Scientist: The target is a (2Fe-2S) ferredoxin domain-containing protein from Carboxylicivirga: MITSIKYKVQICCGTMCYIMGGAELHLLNESLPSSLKNKVSVEGIPCFGKCDKHEKSHPCVLINGQVLNNASTQKIVNHLLTIEQNDLL

The starting binder is this antibody Fv: VH: EVQLVQSGAEVKKPGSSVKVSCKASGGIFRFYLMSWVRQAPGQGLEWMGVIFPLADTINYAQKFQGRVTITADESTSTAYMELSSLRSEDTAVYYCARHSIEDDPDGGDYWGQGTLVTVSS VL: NFMLTQPHSVSESPGKTVTISCTRSSGSIDVKYVQWYQQRPGSAPTTVIYEDSKRPSGVPDRFSGSIDSSSNSASLTISGLKTEDEADYYCQSDETGIVAVVFGGGTKLTVL

In silico complex, binder last:
């Protein structure tokens, strides 16, 4: 079965985001629950200057253009599952 | 050298639309946030919206939602702003501005020269 | 949604120092960077301060920016004022959670 990408996860590759653990987020697809498998694209993007500036707000990601600060694999997954639940309503 | 060159001045009638272009040079076009900002005569700067081509993201100021359309053409490195249902209050200079990224040597934003749009009957 | 409030005008003599304030109405000024723009009549704005306190190449070191968390404000300080500094000045910051920009109302600097 071919599923199309529904979620674009773009990880800020700026210096602060990299130092604060952004590189590990590139492995997000290995941590997805089955309901999200093959629906998520993951890519790095240059620093776009719109993350919150404090160290604890890094790394940040864009999920379909929305900014998620202090990102972790679990926060991204939870965010995506929330969107999936709302779309079913 | 970074330059943002905008299309020329326009005179429009109320109820019509205007489309202003902004051609950017320097850097890889899709990597940059591009804002549109207007300034009515004797007034301050008013943000209208932004496009981030790499993220397929467009956001508009609430005041302009429904009347403004911002687009970009990567093959020509050109951003566009279209404002519809023009009123006399839309008379302003319209600017494009390119936000800096970490790789830029200076970090300051770059602005186009501005496009005067005059709305009169 | 927030506002950035600036004084409408300030004036000072050549060689003196002026400070232009920029107060954020809600949310912390510390969360997002503040930029400052200079605009001379008939010209596009140009950046004089980015990331709170940094200067682009070509901007003299007599321009400085600072943040005061206790008053929830940013400041642009111009020392050694020159007549060429007479311009409008705008602060700018960002919304949190979305990519959106907010400008201050602007300050007219007169050098007398």
């Amino acid at each position: 079965m071919i599923t199309s990408i529904k979620y674009k996860v773009q990880i800020c590759c700026g210096t602060m985001c990299y130092i604060m653990g952004g590189a590990e987020l590139h492995l997000l697809n290995e941590s997805l629950p089955s309901s999200l498998k093959n629906k998520v694209s993951v890519e790095g993007i240059p620093c776009f200057g719109k993350c919150d500036k404090h160290e604890k707000s890094h790394p940040c990601v864009l999920i379909n253009g929305q900014v998620l600060n202090n990102a972790s694999t679990q926060k991204i997954v939870n965010h995506l599952l929330t969107i999936e639940q709302n779309d079913l309503l | 050298e970074v330059q943002l060159v905008q299309s020329g001045a326009e005179v429009k009638k109320p109820g019509s639309s205007v489309k202003v272009s902004c051609k950017a040079s320097g850097g890889i076009f899709r990597f940059y946030l591009m804002s549109w900002v207007r300034q009515a005569p004797g007034q301050g700067l008013e943000w209208m919206g932004v496009i981030f081509p790499l993220a397929d993201t467009i956001n508009y100021a609430q005041k302009f939602q429904g009347r403004v359309t911002i687009t970009a053409d990567e093959s020509t490195s050109t951003a566009y702003m279209e404002l519809s249902s023009l009123r006399s209050e839309d008379t302003a200079v319209y600017y494009c501005a390119r936000h800096s990224i970490e790789d830029d040597p200076d970090g300051g934003d770059y602005w186009g020269q501005g496009t005067l749009v005059t709305v009169s009957s | 949604n927030f506002m950035l409030t600036q004084p409408h005008s300030v004036s000072e003599s050549p060689g003196k120092t002026v400070t232009i304030s920029c107060t954020r109405s809600s949310g912390s000024i510390d969360v997002k960077y503040v930029q400052w723009y200079q605009q001379r009549p008939g010209s596009a704005p140009t950046t004089v301060i980015y990331e709170d306190s940094k200067r682009p190449s070509g901007v003299p070191d007599r321009f400085s920016g600072s943040i005061d968390s206790s008053s929830n404000s940013a400041s642009l300080t111009i020392s050694g004022l020159k007549t060429e500094d007479e311009a409008d000045y705008y602060c700018q910051s960002d919304e949190t959670g979305i990519v959106a920009v907010v400008f201050g109302g602007g300050t007219k600097l007169t050098v007398l």

Where do they meet?

Colleague: Mostly along the target's loop from P46 to K53. The heavy chain covers hydrophobic target residues I45, P46, F48 and L62 and reaches K8 and T15, while the light chain faces the target's charged K50, D52 and K53. Every structure and binding outcome here is predicted, not measured. Numbering is sequential along each chain, and each mutant is built on and compared with the baseline, the best design so far.

Scientist: Would light K32N be expected to disrupt binding?

Colleague: Yes, predicted binding is badly disrupted. In CDR-L1, this lysine forms a salt bridge with target D52 and a hydrogen bond to the backbone of target K50. Asparagine is neutral and probably too short to do both jobs, though the mutant yields no reliable structure to check.

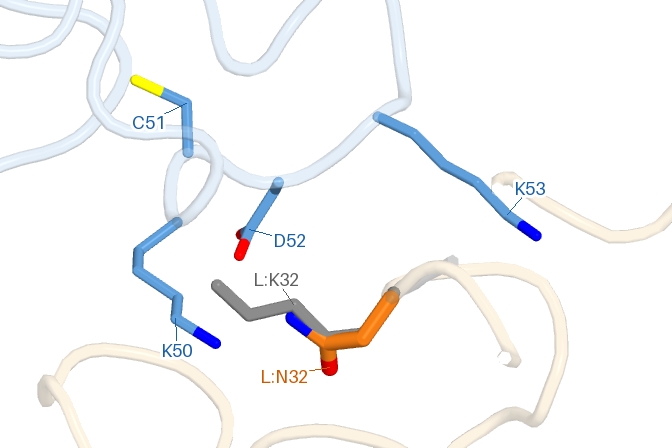
Light K32N near target K50 and D52, with the old side chain gray, the new one orange and target residues blue. In every panel, a dashed line is a polar contact in that particular model; the text goes by what most predictions agree on, which may be fewer bonds.

Scientist: Evaluate light D30K with light K32Y: better binder, worse or equivalent?

Colleague: A far worse binder, by prediction. Light D30 only grazes target K53, but lysine there could repel it, and tyrosine removes the charge that pairs with target D52. The mutant cannot be placed with confidence, and the two effects cannot be separated.

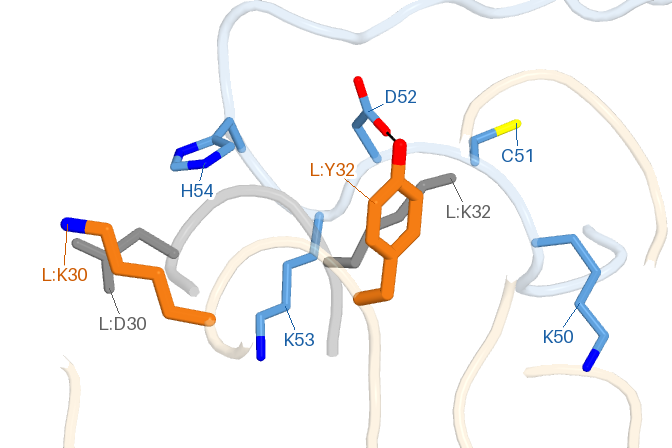
Light D30K and K32Y beside target K50 through H54.

Scientist: Is light V31Y something I'd regret ordering?

Colleague: Probably; predicted binding gets worse. This CDR-L1 valine rests against target D52 while its backbone hydrogen-bonds to that of target K53. A bulky ring may not fit so close an approach, but the mutant's arrangement is uncertain.

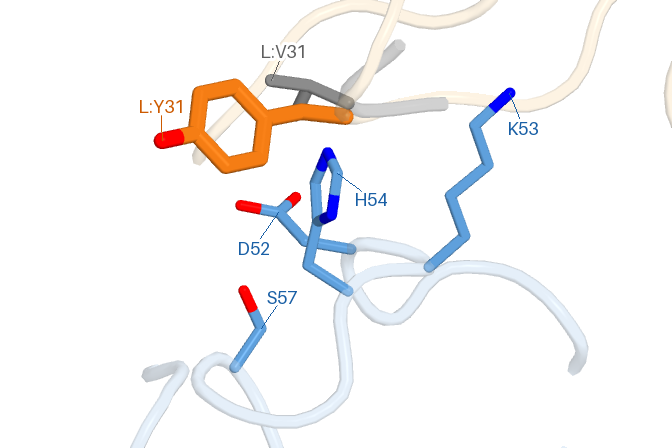
Light V31Y with target D52, K53 and H54.

Scientist: Is heavy H99L an upgrade or a downgrade?

Colleague: A predicted downgrade. This CDR-H3 histidine only brushes target K50, and the leucine mutant has no dependable pose, so the contacts don't explain the loss.

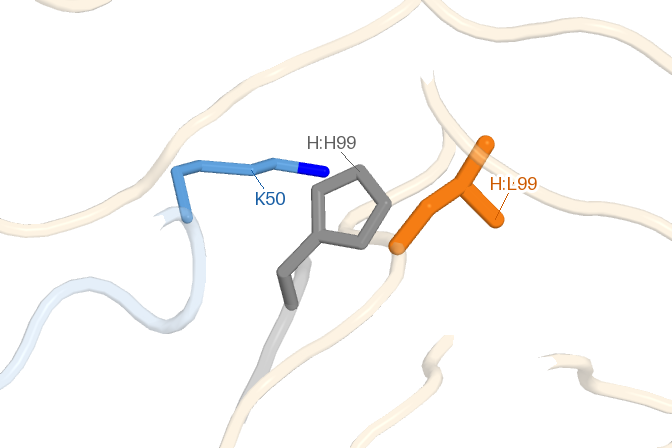
Heavy H99L beside target K50.

Scientist: Is heavy F31N with heavy I101N predicted to bind less well than the baseline?

Colleague: No, it is predicted to bind better, and both substitutions carry forward. In CDR-H1, asparagine lies against target P46, as phenylalanine does. In CDR-H3, isoleucine skims target C47, and its replacement skims both C47 and F48. Polar side chains may suit these spots better than greasy ones, but the contacts change little and neither substitution can take the credit alone.

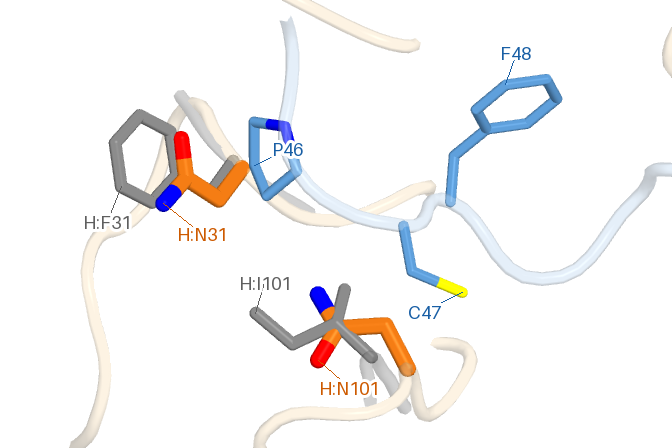
Heavy F31N and I101N with target P46, C47 and F48.

Scientist: Would heavy E102H disrupt the modelled binding?

Colleague: No, it enhances predicted binding and joins the baseline. The CDR-H3 glutamate touches target G14, T15 and C47 and hydrogen-bonds to T15. Histidine instead sits against target C47 and G49, bonding to the G49 backbone. Meanwhile heavy D103 takes over the bonds to target T15, and heavy N101 settles against target C47. The gain plausibly comes from holding both target loops more fully.

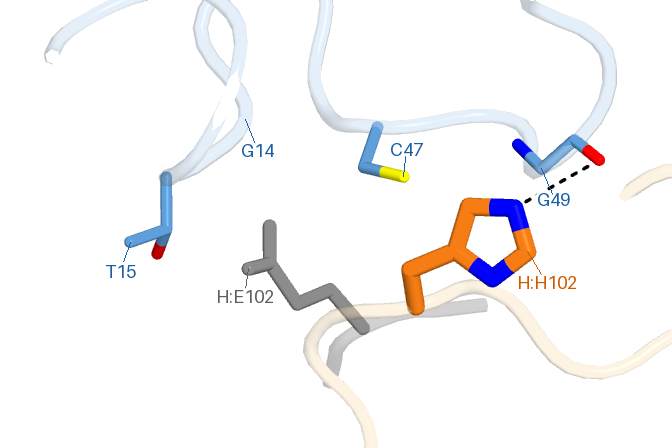
Heavy E102H among target G14, T15, C47 and G49.

Scientist: How does light V99I rate: better, worse or equivalent?

Colleague: A better binder in the prediction, so it is kept. In CDR-L3, valine only just reaches target F48, K50, L62, G65 and V67. Isoleucine, one carbon larger, makes solid contact with target F48, probably filling a gap beside that hydrophobic ring.

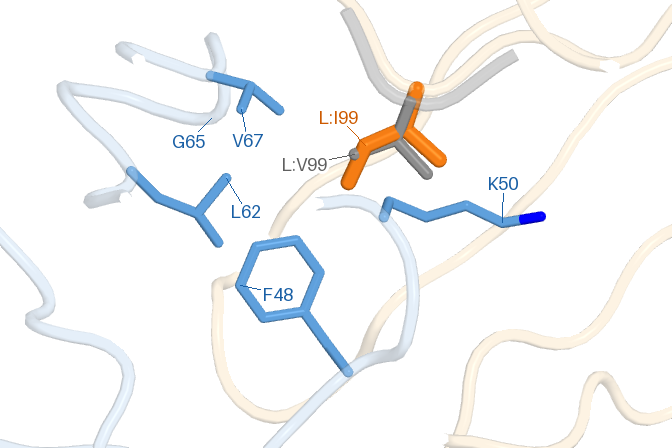
Light V99I with target F48, K50, L62 and V67.

Scientist: Would I regret ordering heavy D56P?

Colleague: Probably; computed binding gets much worse. This CDR-H2 aspartate forms a salt bridge with target K8. Proline makes no lasting contact, and the antibody docks differently. Both the missing charge and proline's constraint on the backbone could contribute.

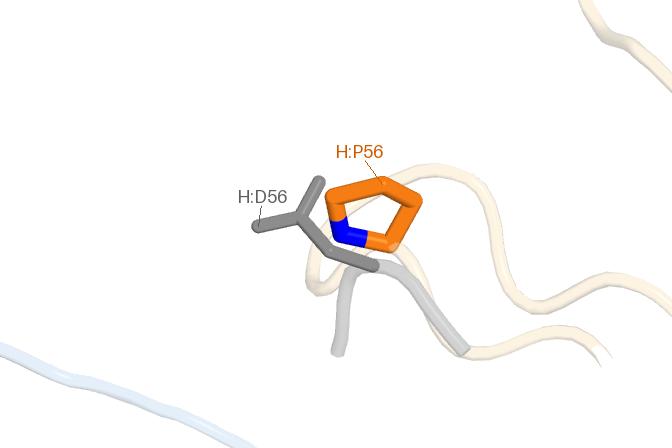
Heavy D56P, with the old binder laid onto the new pose and no target residue near enough to draw.

Scientist: Upgrade or downgrade for light Y33S?

Colleague: A downgrade, as modelled. The CDR-L1 tyrosine lies against target K53, which serine hardly reaches. Light K32 gains a backbone hydrogen bond to that lysine, but light D30 loses two contacts it has in the current baseline, a salt bridge to target K53 and a hydrogen bond to target H54. Heavy H102 also loses its bond to target G49. The ring may hold the target's lysine in place for its partners.

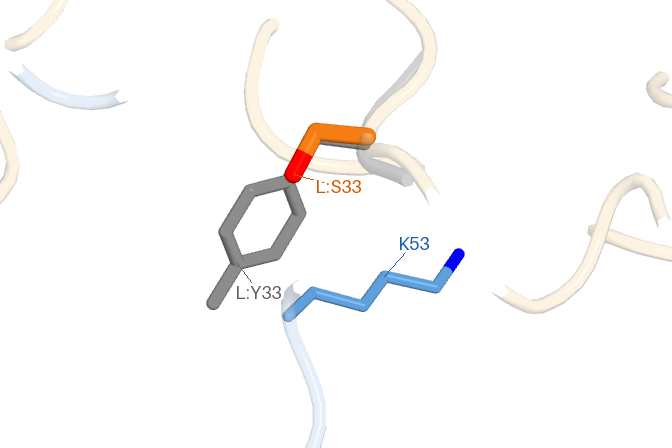
Light Y33S beside target K53.

Scientist: Should light D52Y with light I99L be expected to bind less well than the baseline?

Colleague: Yes, far less well in the prediction. In CDR-L2, tyrosine trades a salt bridge with target K53 for a glancing touch, and light D30 loses its bonds to target K53 and H54. Leucine keeps the contact with target F48 and adds K50 and V67, while heavy H99 and D103 also gain packing. I suspect the lost charge pairs outweigh these additions, but neither substitution appears alone.

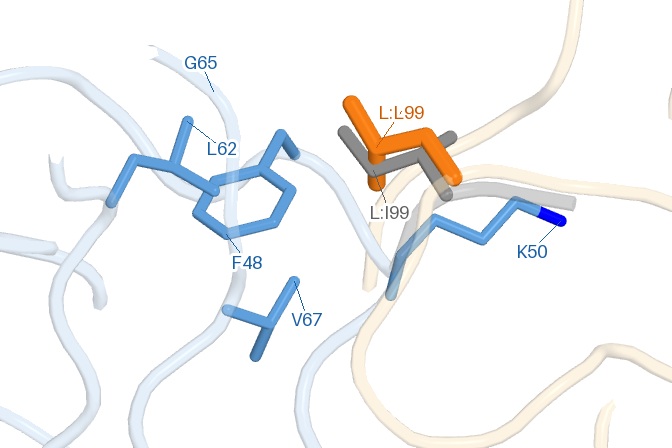
Light I99L with target F48, K50, L62 and V67.

Scientist: Would heavy A55W disrupt predicted binding?

Colleague: Yes, severely, as computed. This CDR-H2 alanine sits just within reach of target K8, Q10 and L62. Tryptophan spreads over target Q10, E43 and I45 and makes a backbone hydrogen bond to K8. However, heavy F52 loses target L62, heavy L54 loses target I45, and heavy D56 loses its salt bridge. The large ring seems to win contacts by displacing its neighbours.

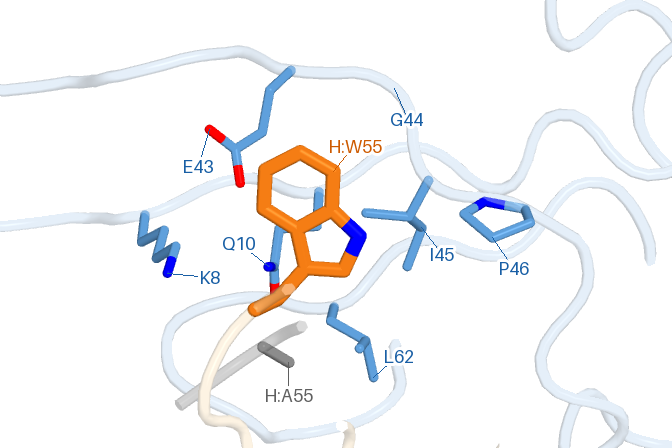
Heavy A55W with target K8, Q10, E43 and I45.

Scientist: Evaluate light V31N: better, worse or equivalent?

Colleague: A worse binder, by prediction. Asparagine keeps the backbone bond with target K53 but gives up valine's packing against target D52. Light T96 loses its hydrogen bond to that aspartate, and light D30 loses its salt bridge and a bond to target H54. Taken with the tyrosine mutant, this suggests the position needs something both compact and nonpolar.

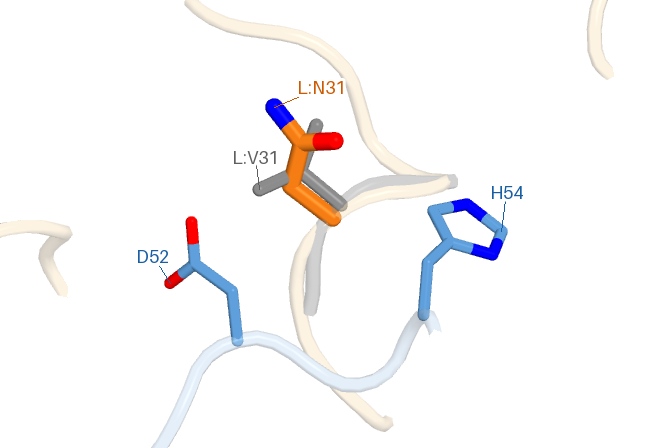
Light V31N near target D52 and H54.

Scientist: Is heavy A55H an order I'd regret?

Colleague: Probably; expected binding gets worse. Unlike alanine, histidine makes backbone hydrogen bonds to target K8 and Q10 and leans on I45 and P46. Its neighbours find some new contacts, but heavy F52, L54 and T57 come away from target L62, I45 and G65, respectively. As with tryptophan, extra bulk appears to unseat CDR-H2.

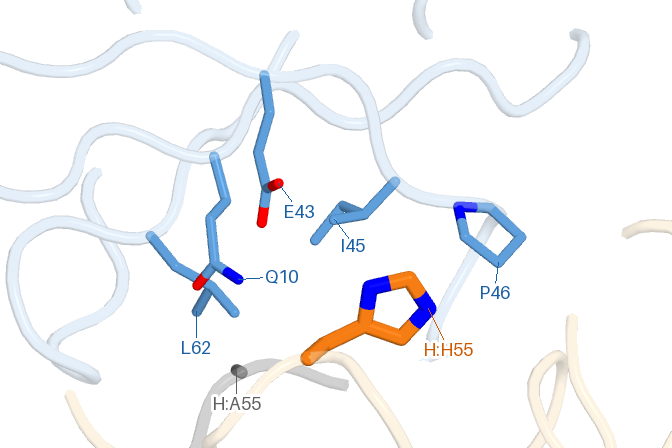
Heavy A55H with target Q10, I45, P46 and L62.

Scientist: Is returning to glutamate with heavy H102E an upgrade or a downgrade?

Colleague: A computed downgrade. Glutamate reclaims the hydrogen bonds to target T15 at the expense of heavy D103, and histidine's hold on target G49 disappears. The adjacent acids seem to compete for one partner, whereas histidine and aspartate each have their own.

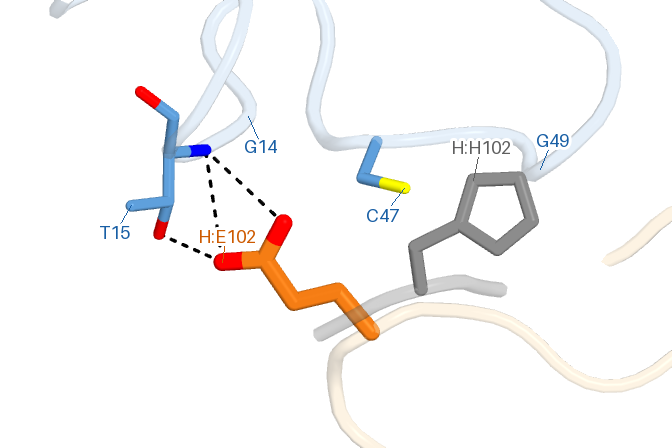
Heavy H102E among target G14, T15, C47 and G49.

Scientist: Is heavy H102D with light T96S modelled to bind less well than the baseline?

Colleague: Yes, modelled binding is weaker. In CDR-L3, serine preserves threonine's hydrogen bond to target D52. Aspartate still touches target C47 but loses G49, while heavy N101 loses its grip on target C47 and heavy D103 its bond to the target's T15 backbone. That points toward the heavy substitution, without clearing the light one.

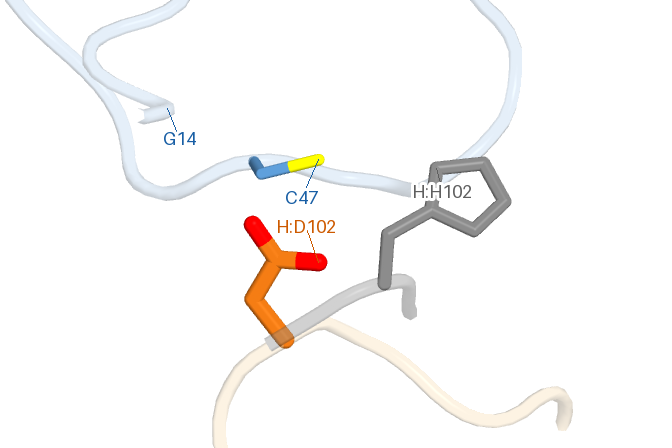
Heavy H102D near target G14 and C47, with the old binder laid onto the new pose.

Scientist: Would heavy N101D be expected to disrupt binding?

Colleague: Yes, predicted binding suffers. Both side chains fit against target C47 and F48, but only asparagine hydrogen-bonds to the C47 backbone. Light I99 also slips off target F48. Aspartate has nearly the same shape, so the likely cause is its charge or its lack of an amide to donate that bond.

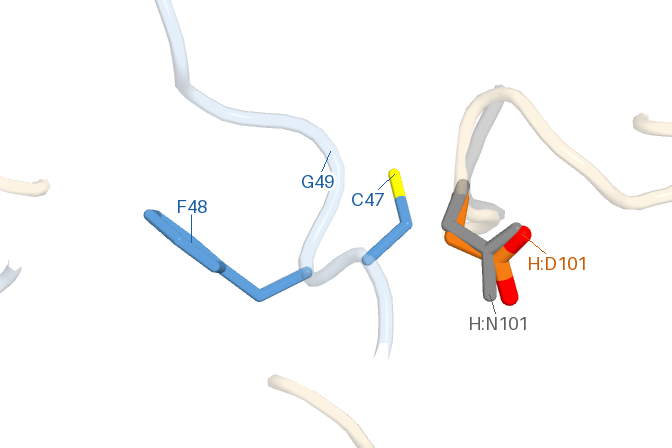
Heavy N101D with target C47, F48 and G49.

Scientist: And heavy T57N: better, worse or equivalent?

Colleague: About equivalent in predicted binding, so the baseline keeps threonine. That CDR-H2 residue rests on target G65, whereas asparagine only grazes G65 and L62. Heavy D56 loses its salt bridge and heavy F52 trades target L62 for P46, while heavy L33 gains target F48 and heavy A55 gains a backbone bond to target K8. These changes may roughly cancel.

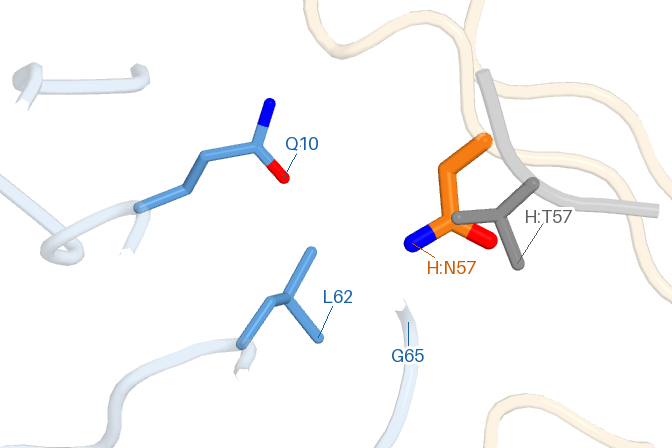
Heavy T57N near target Q10, L62 and G65.

Scientist: Which design comes out best overall?

Colleague: The one carrying heavy F31N, I101N and E102H with light V99I. It is predicted to bind far better than the start, with a confidently modelled interface. Its sequence is: VH: EVQLVQSGAEVKKPGSSVKVSCKASGGIFRNYLMSWVRQAPGQGLEWMGVIFPLADTINYAQKFQGRVTITADESTSTAYMELSSLRSEDTAVYYCARHSNHDDPDGGDYWGQGTLVTVSS VL: NFMLTQPHSVSESPGKTVTISCTRSSGSIDVKYVQWYQQRPGSAPTTVIYEDSKRPSGVPDRFSGSIDSSSNSASLTISGLKTEDEADYYCQSDETGIIAVVFGGGTKLTVL

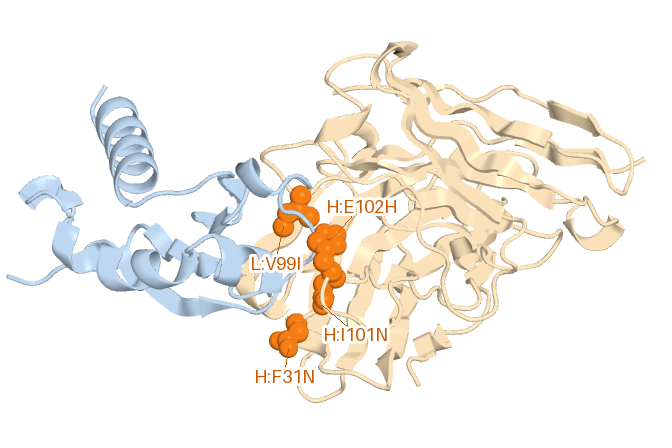
The whole final complex, with the target pale blue, the binder pale orange and side chains that differ from the start as orange spheres.

Scientist: So what does this target want from a binder?

Colleague: The predictions favor matching charges along its loop: light K32 for target D52, light D94 for target K50, and light D30 and D52 for target K53, supported by compact light V31 and aromatic light Y33. They favor polar side chains that hydrogen-bond to the target's backbone, with heavy N101, H102 and D103 meeting target C47, G49 and T15, respectively. The patch around target I45 and F48 suits hydrophobic heavy F52, heavy L54 and light I99. Nearby, heavy A55 is best left small and heavy D56 pairs with target K8.

They disfavor stripping those charges from the light chain, acids at heavy 101 or 102, leucine at heavy 99, proline at heavy 56, and bulk at heavy 55 or light 31. A larger side chain can make new contacts and still weaken predicted binding when its neighbours lose theirs.